# A minibinder interface on a Streptomyces DNA-binding protein

The target is a DNA-binding protein from Streptomyces, and the sequence used here may cover just one domain of it.

Target sequence: MTALAQKQHLTPSERRLAQHVVEGLSAREIAAAAQLTANTVYSTLRNVRWKLQCPERCSLAVVAHRLLDTGEILAPTADRPAPNLSAQQLPLLKAVTQYSQPLDIARAANLAPADLRAALDQILADTGAPDTTQLVVLAHSWKLLTTGQAHATQSWAME

Starting binder, 63 residues: PTEEEREALRGLNRVLDEAAEEYGLDSEDFRHYRRQGVELFEAGVSPEDTFELRRDFVDQVFR

Backbone model:
């Protein structure tokens, strides 16, 4: 059995919290919505990260990418057309799905660290995303983050 | 970097550290975020941008 075949399944409570992450709730908002303590939300998200084989301190953007890429959570249907991302913005989008540390994101996106904040602000503005987690979710809804597959909408069944 | 910029970075680190303490981060997580801020600053990121990039990280991981 390959490592790719050994995915851990989320419990129903973990899946509910994962759904809230994809919906754009912060951990505090999740705690309020689920009537949980902040500690319970943090421990549940730590377990989710572990089951997704994410780094312990990975961002919710990385978590959201893994949830949507693996099919644990269904990507929302896009309610508007995909924006035209520049050739420089596509590496930044992919870097946000893979790295949580700003220096790693800048390096993977071929950005000087001093330019990272402005580049992130610009891609958020251009996509209408309020933060990097929702940027990743929107990108999945637009089929911009298809792993190892065709880069157009022709691969609808791969979800 | 100027002493004024260094003091601004220290002030912004204190704000981030207070937020991290509110969420019960352990001492290793705390050192991690301070180290990240110093690395960004040494790489040429303005003190304000080090705070904003790290605030987004804390919000995305812990808040």
């Amino acid at each position: 059995m390959t490592a790719l075949a050994q995915k851990q399944h989320l419990t129903p409570s973990e899946r509910r919290l994962a759904q809230h992450v994809v919906e754009g709730l912060s951990a505090r908002e999740i705690a309020a919505a689920a009537q949980l303590t902040a500690n319970t939300v943090y421990s549940t998200l730590r377990n989710v990260r572990w089951k997704l084989q994410c780094p312990e301190r990975c961002s919710l953007a990385v978590v959201a990418h893994r949830l949507l890429d693996t099919g644990e959570i269904l990507a929302p249907t896009a309610d508007r057309p995909a924006p035209n991302l520049s050739a420089q913005q596509l590496p930044l989008l992919k870097a946000v799905t893979q790295y949580s540390q700003p220096l790693d994101i800048a390096r993977a996106a071929n950005l000087a660290p001093a330019d990272l904040r402005a580049a992130l602000d610009q891609i958020l503005a251009d996509t209408g995303a309020p933060d990097t987690t929702q940027l990743v979710v929107l990108a999945h809804s637009w089929k911009l983050l298809t792993t190892g597959q065709a880069h157009a909408t022709q691969s609808w069944a791969m979800e | 970097p100027t002493e004024e910029e260094r003091e601004a970075l220290r002030g912004l680190n204190r704000v981030l550290d207070e937020a991290a303490e509110e969420y019960g981060l352990d001492s290793e997580d705390f050192r991690h975020y301070r180290r990240q801020g110093v690395e960004l600053f040494e790489a040429g990121v303005s003190p304000e941008d080090t705070f904003e990039l790290r605030r987004d990280f804390v919000d995305q991981v812990f808040r």

The site combines several kinds of surface. Target Arg57, Ser100 and Gln101 offer polar groups, while Pro102, Leu103, Pro113 and Leu116 offer nonpolar ones beside the charged Arg117. The binder meets these mainly with helices 2 and 3, and its C-terminal end reaches toward target Ala27, Tyr42 and Thr133.

All structures and binding effects described here are computed, not measured. Each variant is built on the best design so far, called the baseline, and compared with it. Swaps always refer to binder residues.

## Helices 2 and 3 and their connecting loop

Phe57, in binder helix 3, only grazes target Ser100. Engineered into the baseline, Phe57→Tyr is predicted to preserve binding. The tyrosine hydrogen-bonds to the backbone of target Arg57 and packs against Ser100 and Gln101, while binder Tyr23 picks up contact with target Ala38. These additions bring no clear advantage, and the baseline stays as it is.

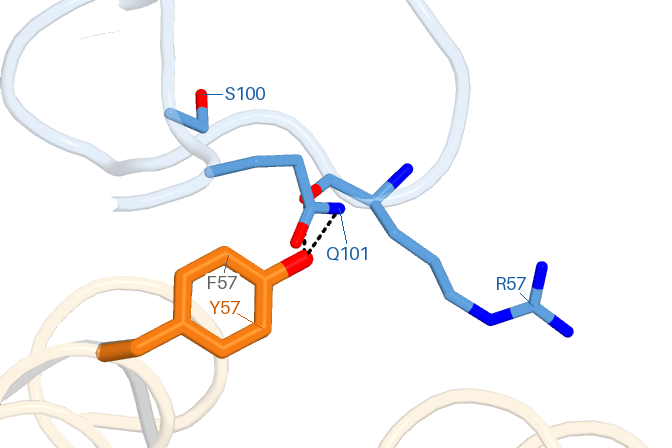
Phe57→Tyr beside target Arg57, Ser100 and Gln101, with the old side chain in gray, the new one in orange and target residues in blue. Here and below, any dashes link polar atoms that lie close in one sampled model; the text goes by what most predictions agree on, which may be fewer bonds.

Gly44→Val changes the loop between helices 2 and 3, where the glycine just brushes target Ala114. Predicted binding is far weaker than the baseline's, and no reliable bound arrangement emerges. Glycine can adopt backbone angles that a branched residue tolerates poorly, so the likely cost is a distorted turn. The glycine stays.

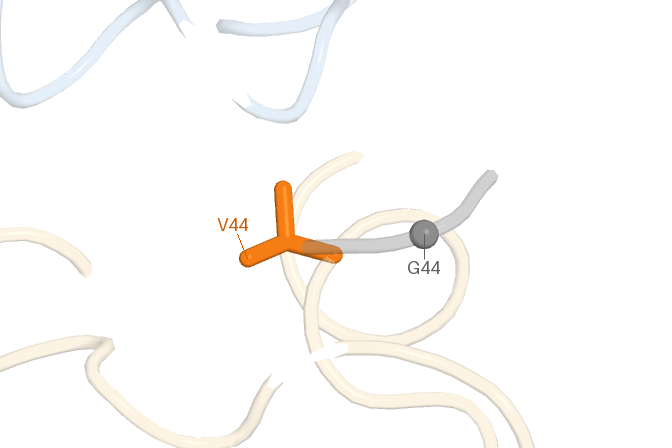
Gly44→Val laid onto the earlier design's pose, with no target residue near enough to draw.

His32→Asn shortens a helix 2 residue that lies against target Arg57 and hydrogen-bonds to Gln101. The computed verdict is neutral. Asparagine makes no lasting contact with the target, which suggests that the histidine's interactions contribute little in this background. The swap is not kept.

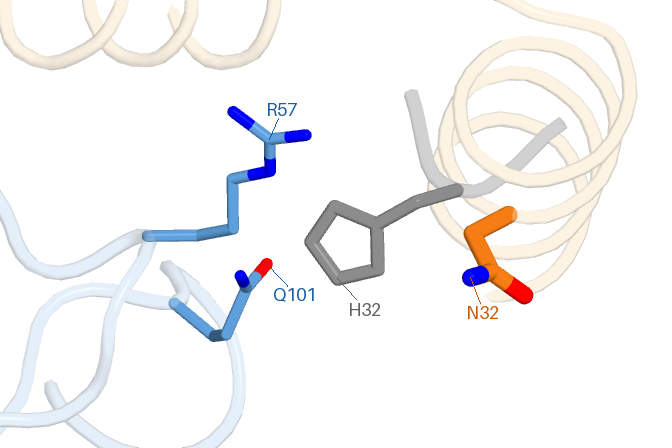
His32→Asn with target Arg57 and Gln101.

Glu39→Arg/Phe57→Ile alters two light contacts, one from helix 2 to target Leu103 and one from helix 3 to Ser100. Introduced into the baseline, the pair produces a predicted loss in binding, and the binder's placement becomes uncertain. Either the charge reversal or the removal of the aromatic ring could be responsible. Neither is carried forward.

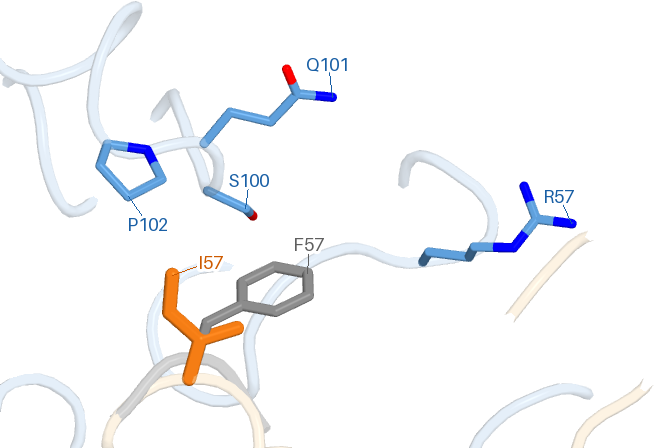
Phe57→Ile with target Arg57, Ser100, Gln101 and Pro102.

## Helix 1 and the polar contacts

Tyr23, in binder helix 1, sits at the fringe of target Arg28 and Asn39. The Tyr23→His swap leaves modelled binding about where it was. Histidine finds no steady partner on the target, consistent with a peripheral position that had little to lose. The baseline keeps its tyrosine.

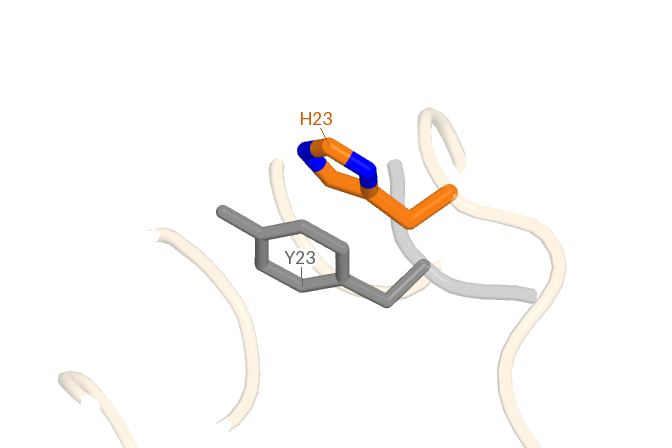
Tyr23→His with the old binder laid onto the new pose and no target residue within drawing range.

Gln60→Leu replaces a helix 3 residue that hydrogen-bonds to target Thr133. This variant's predicted binding is weaker than the baseline's, with no well-defined docking position. Leucine is similar in size but has no side-chain donor or acceptor, so this spot probably needs a polar group. Gln60 remains.

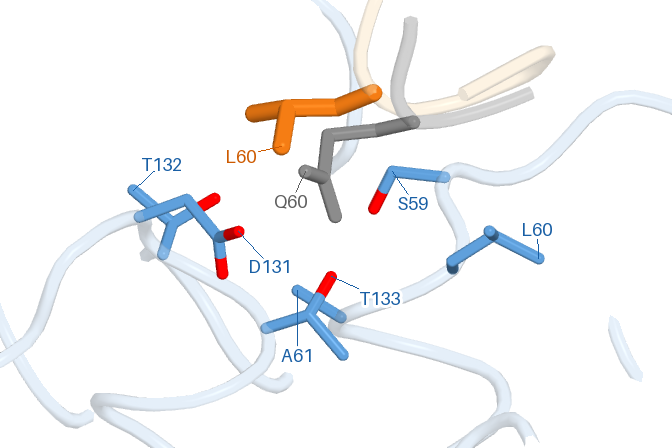
Gln60→Leu among target Ser59, Leu60, Ala61, Asp131, Thr132 and Thr133.

His32→Phe/Glu52→Lys/Phe57→Tyr spans both main helices. On the target, the histidine contacts Arg57 and Gln101, the glutamate packs and forms a salt bridge with Arg117, and the phenylalanine skims Ser100. The computed verdict is a gain, and all three swaps enter the baseline.

Binder Phe32 now packs against target Arg57 and Gln101. Binder Tyr57 hydrogen-bonds to the target's Arg57 backbone and to Gln101, and rests on Ser100 and Gln101. Binder Lys52 still lies along target Arg117, whose salt bridge passes to binder Asp56. The two rings plausibly cover this patch better together. Because the tyrosine alone was neutral, the gain seems to need at least one of the other swaps, but none can be credited individually.

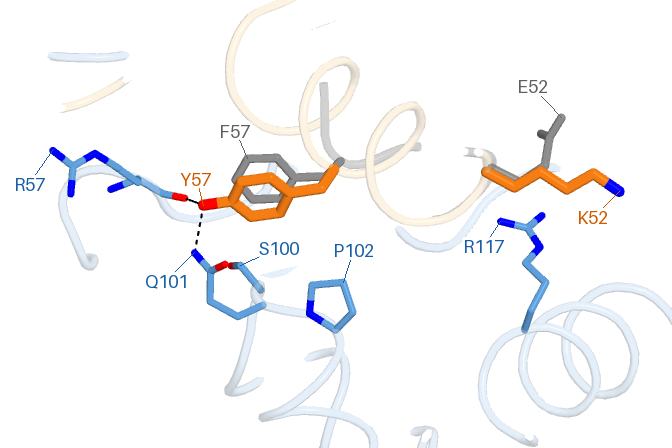
Phe57→Tyr and Glu52→Lys with target Arg57, Ser100, Gln101, Pro102 and Arg117.

## The nonpolar contacts and their surroundings

Ala43→Ile/Val45→Leu/Phe62→Leu enlarges two residues that rest on target Pro113, one in helix 2 and one in the following loop. It also removes the helix 3 ring that packs against target Tyr42. Together the swaps produce a large predicted loss, and the model cannot place the binder with confidence. Crowding around Pro113 is one possible cause, though the change at position 62 cannot be separated from it. The variant is dropped.

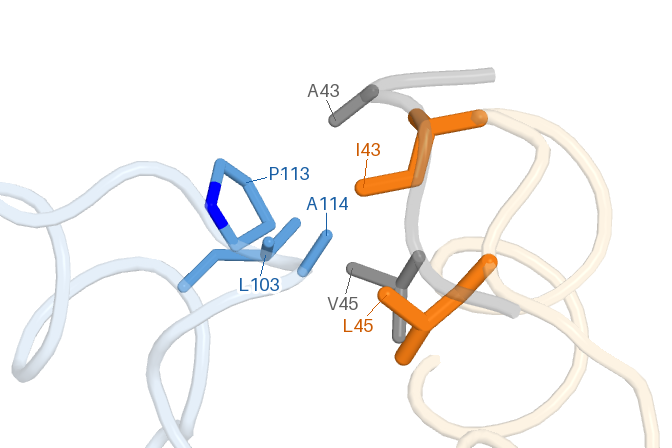
Ala43→Ile and Val45→Leu near target Leu103, Pro113 and Ala114.

Leu40→Ile/Leu53→Met/Tyr57→Phe addresses the middle of the interface. Binder Leu40 covers target Pro102 and Leu103, Leu53 covers Pro102, Leu116 and Arg117, and Tyr57 bonds to the target's Arg57 backbone and Gln101. These swaps are predicted to loosen binding sharply, leaving no dependable pose. Each is chemically conservative, but together they reshape two packing residues and delete a hydroxyl, so side-chain shape may matter as much as hydrophobicity here. None is retained.

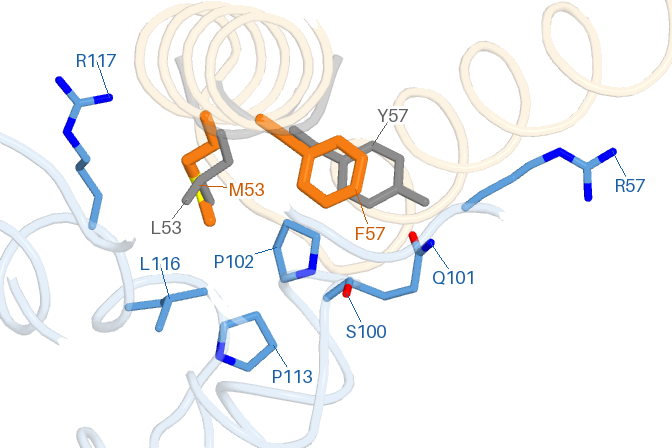
Leu53→Met and Tyr57→Phe with target Arg57, Ser100, Gln101, Pro102, Pro113, Leu116 and Arg117.

Glu39→Pro/Asp56→Ala/Phe62→Val takes in a marginal contact with target Leu103, the salt bridge to Arg117 and the packing on Tyr42. Modelled binding is much weaker than the baseline's, and the bound geometry is unresolved. Proline lacks the backbone NH that a helix relies on, so it may disrupt helix 2, although the other two swaps could also contribute. The baseline is unchanged.

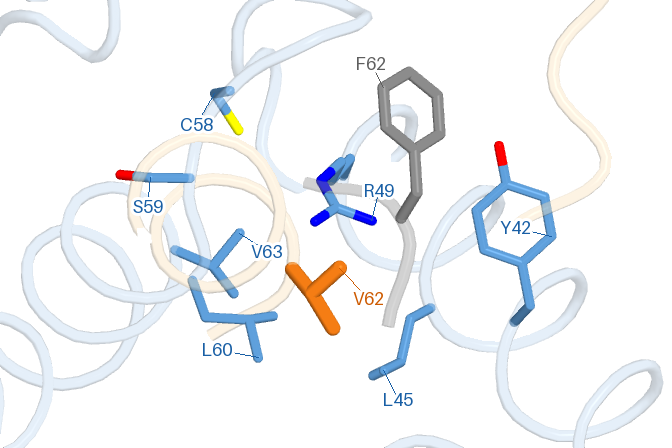
Phe62→Val laid onto the earlier design's pose, with target Tyr42, Leu45, Arg49, Cys58, Ser59, Leu60 and Val63.

Phe32→Tyr/Ala43→Leu/Leu53→Ile changes the residues lying on target Arg57 and Gln101, on Pro113, and on Pro102, Leu116 and Arg117, respectively. The computed verdict is a heavy loss, without a trustworthy pose. This is another poor outcome involving added bulk at position 43 and a reshaped position 53. That suggests a close fit at one or both, though the new hydroxyl at 32 is not ruled out. The set is discarded.

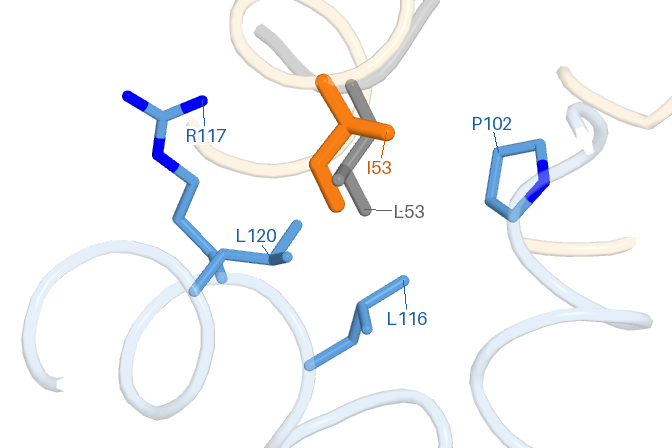
Leu53→Ile with target Pro102, Leu116, Arg117 and Leu120.

Glu22→Pro/Gly44→Ala/Val61→Ala involves helix 1, the loop and helix 3. Binder Glu22 forms a salt bridge with target Arg28, and Gly44 lightly touches Ala114. Binder Val61 packs on target Arg57 and Ser59 and makes a backbone hydrogen bond to Arg49. The combination produces a large drop in predicted binding, and no convincing complex forms. A proline in a helix, a less flexible turn and reduced packing are all plausible causes. All three original residues stay.

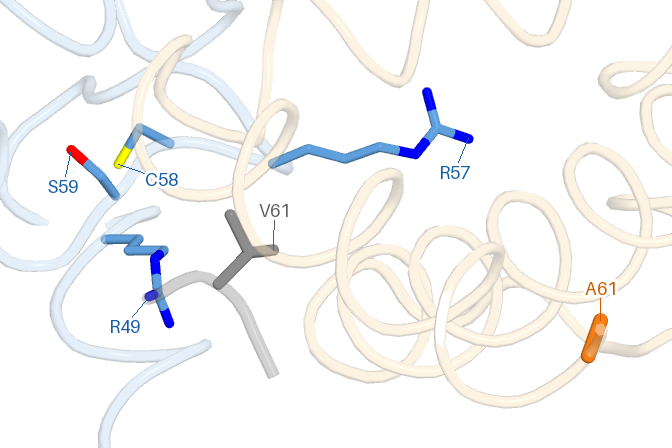
Val61→Ala laid onto the earlier design's pose, beside target Arg49, Arg57, Cys58 and Ser59.

## The aromatic positions

Tyr57→Leu replaces the ring that packs on target Ser100 and Gln101 and hydrogen-bonds to Gln101 and the Arg57 backbone. Engineered into the baseline, it loosens predicted binding. Leucine makes only glancing contact with target Ser100. Nearby, binder Gln60 loses its contacts with target Ser59 and Leu60, and binder Val61 comes off target Arg57.

The tyrosine is kept. Phenylalanine and tyrosine performed alike in the starting design, whereas both variants with an aliphatic residue here fared worse. An aromatic ring therefore seems to help seat the end of helix 3.

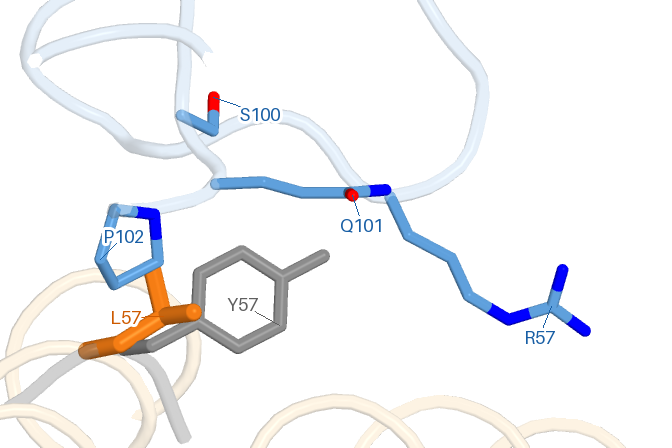
Tyr57→Leu with target Arg57, Ser100, Gln101 and Pro102.

Phe62→His puts a smaller, polar ring at the end of helix 3, where phenylalanine packs on target Tyr42. This variant's predicted binding is far stronger than the baseline's, and it becomes the new baseline.

The histidine itself hardly contacts target Tyr42, but other interactions shift. Binder Arg63 gains a hydrogen bond to the backbone of target Gly24, packs on Leu60 and no longer sits close to the like-charged Arg28. Binder Asp49 takes over the salt bridge to target Arg117 from Asp56, and Tyr57 loses its bond to target Gln101. The benefit may come from letting the C-terminus settle more favorably. Smaller size is not established as the reason, since leucine and valine here appeared only in poorly performing combinations.

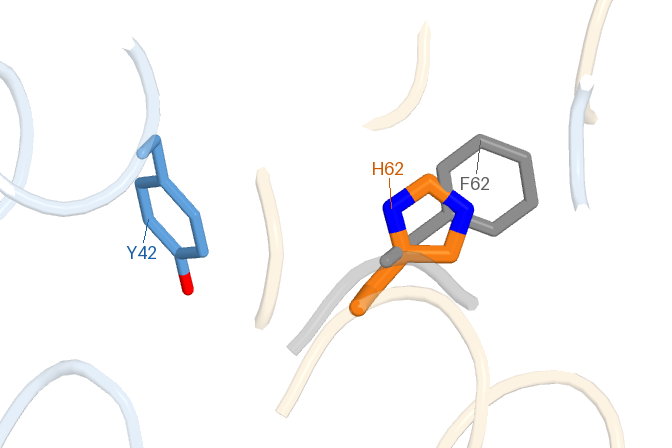
Phe62→His beside target Tyr42.

Phe32→Trp/Asp49→Tyr enlarges the ring on target Arg57 and Gln101 and replaces a helix 3 acid that packs and pairs with Arg117. The computed verdict is a large loss. Binder Trp32 retains only target Arg57, and Tyr49 packs on Arg117 without a salt bridge. Binder Asp56 resumes its pairing with that arginine and Gln60 bonds to target Thr132, evidently without making up the difference. Poorer coverage of Gln101 or the missing acid could explain the result. Neither swap is adopted.

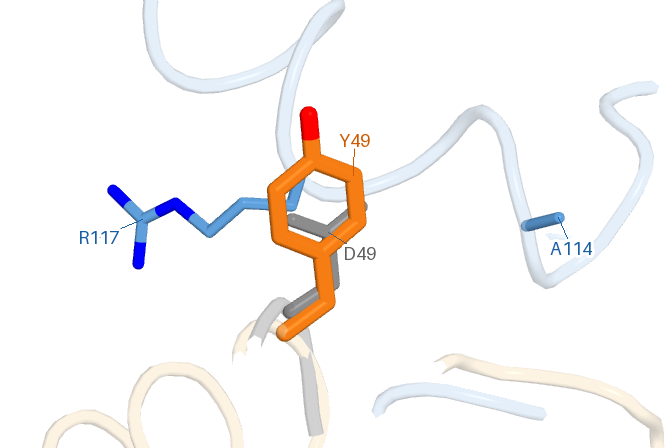
Asp49→Tyr with target Ala114 and Arg117.

## Charged positions and the C-terminus

Asn13→Asp/Arg54→Glu changes a helix 1 residue with no stable target contact and a helix 3 residue at the edge of target Pro102. Introduced into the baseline, the pair produces a predicted gain, and both swaps are carried forward. Neither new residue steadily touches the target, and binder Leu53 loses its packing on Pro102, so the contacts do not explain the improvement. A more negative binder may suit this arginine-rich site, but that is conjecture.

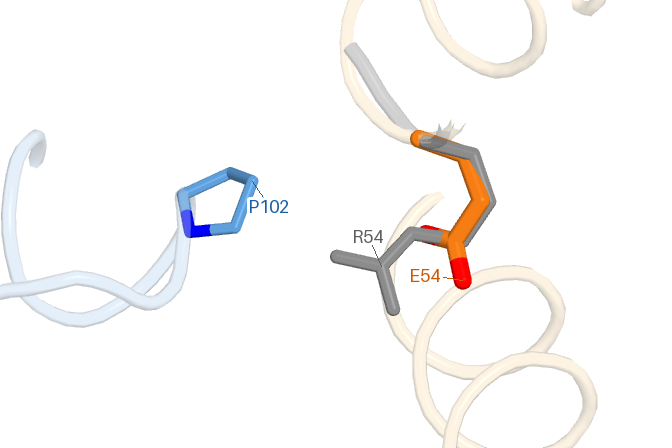
Arg54→Glu near target Pro102.

Glu48→Trp/Arg63→Lys replaces a helix 3 acid that now pairs with target Arg117, along with the binder's terminal residue. That arginine hydrogen-bonds to the backbones of target Gly24 and Ala27 and packs on Leu60. The swaps are predicted to preserve binding. Tryptophan makes no consistent target contact. Lysine gives up the Gly24 bond, keeps the other two contacts and adds a salt bridge to target Asp131, while binder Leu53 regains target Pro102. Gains and losses may roughly cancel, and the baseline stands.

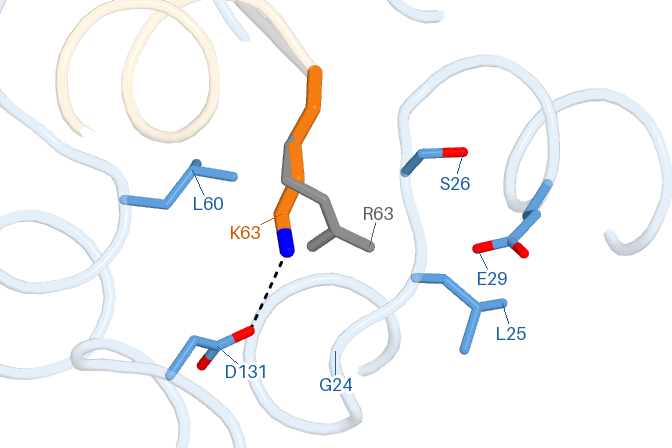
Arg63→Lys with target Gly24, Leu25, Ser26, Glu29, Leu60 and Asp131.

Val45→Met/Glu48→Trp/Arg63→His alters those same two positions plus the loop valine on target Pro113. Predicted binding is far weaker than the baseline's. Methionine still meets Pro113, and tryptophan again has no steady partner. Histidine packs on target Ser26 and Leu60 and keeps the backbone bond to Ala27, but bonds to neither Gly24 nor Asp131. Binder Asp49 also loses its salt bridge to target Arg117.

Since Trp48 was tolerated alongside Lys63, suspicion falls on the longer residue at 45, the loss of a long basic side chain at 63, or their combination with the tryptophan. The variant is set aside.

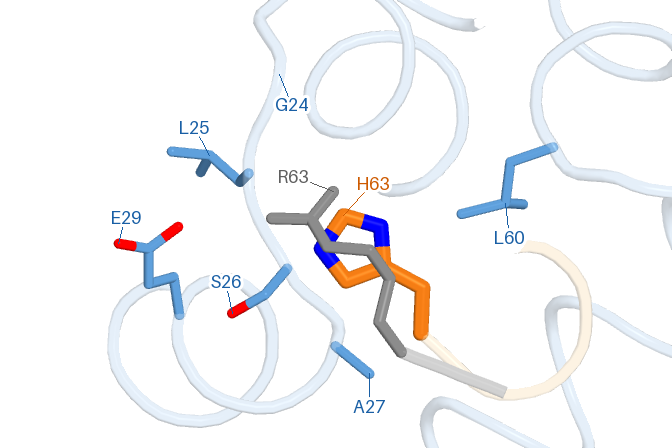
Arg63→His with target Gly24, Leu25, Ser26, Ala27, Glu29 and Leu60.

Gln36→Asn/Lys52→Trp/Leu53→Tyr shortens a helix 2 residue that packs on target Gln101 and enlarges two helix 3 residues. Both of these lie on target Arg117, and the leucine also touches Leu116. The computed verdict is a large loss.

Asparagine barely reaches target Gln101 and Pro102, and tryptophan stays on Arg117. Tyrosine packs on Pro102, Leu116 and Arg117 and bonds to the Arg117 backbone, while binder His62 gains a backbone hydrogen bond to target Tyr42. The extra contacts do not translate into better predicted binding, perhaps because the bulky rings strain the fit while position 36 pulls away. None of the swaps is kept.

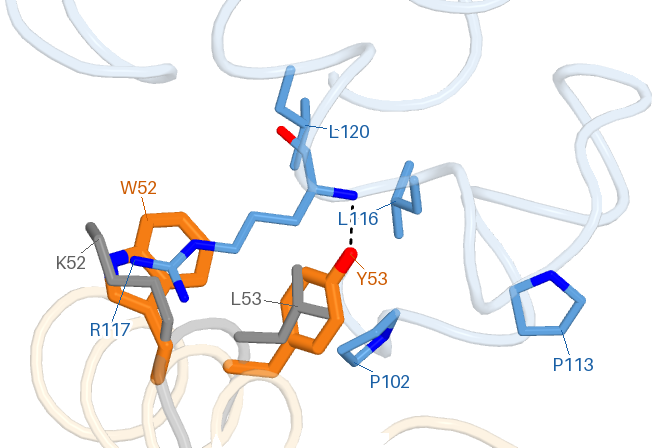
Leu53→Tyr and Lys52→Trp with target Pro102, Pro113, Leu116, Arg117 and Leu120.

## The resulting complex

The best design overall carries Asn13→Asp/His32→Phe/Glu52→Lys/Arg54→Glu/Phe57→Tyr/Phe62→His. It is predicted to bind far better than the starting design, with a confidently modelled interface.

Final binder: PTEEEREALRGLDRVLDEAAEEYGLDSEDFRFYRRQGVELFEAGVSPEDTFKLERDYVDQVHR

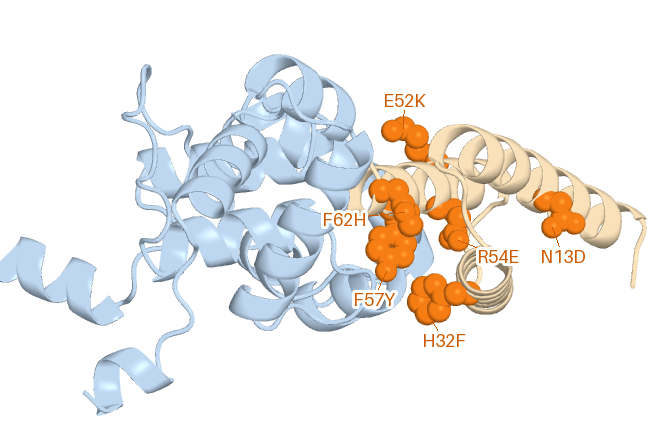
The whole final complex, with the target in pale blue, the binder in pale orange and the side chains that differ from the start as orange spheres.

## What the target wants from a binder

Around target Arg57, Ser100 and Gln101, the predictions favor aromatic coverage. Binder Phe32 and Tyr57 supply it, with the tyrosine also bonding to the target backbone. Binder Asp29 provides a salt bridge to target Arg57, Tyr33 and Val61 pack on that arginine, and Gln36 lies against Gln101.

On the nonpolar surface, the favored binder residues are Leu40 on target Pro102 and Leu103, Leu53 on Leu116 and Arg117, and the small Ala43 and Val45 on Pro113, with Gly44 in the turn. Target Arg117 is also met by the acidic Glu48 and Asp49, with Lys52 packed alongside. Most evidence for these positions comes from combined swaps, so individual requirements are less certain.

At the C-terminus, the predictions favor polar Gln60 toward target Thr133, histidine over phenylalanine at 62, and a long basic residue at 63. Away from direct contact, Asp13 and Glu54 are favored as a pair.

The predictions argue against replacing Gly44, putting an aliphatic residue at 57 or making position 60 nonpolar. More tentatively, they disfavor helical prolines, larger rings at 32, extra bulk at 43 and 45, and reshaping the leucines at 40 and 53.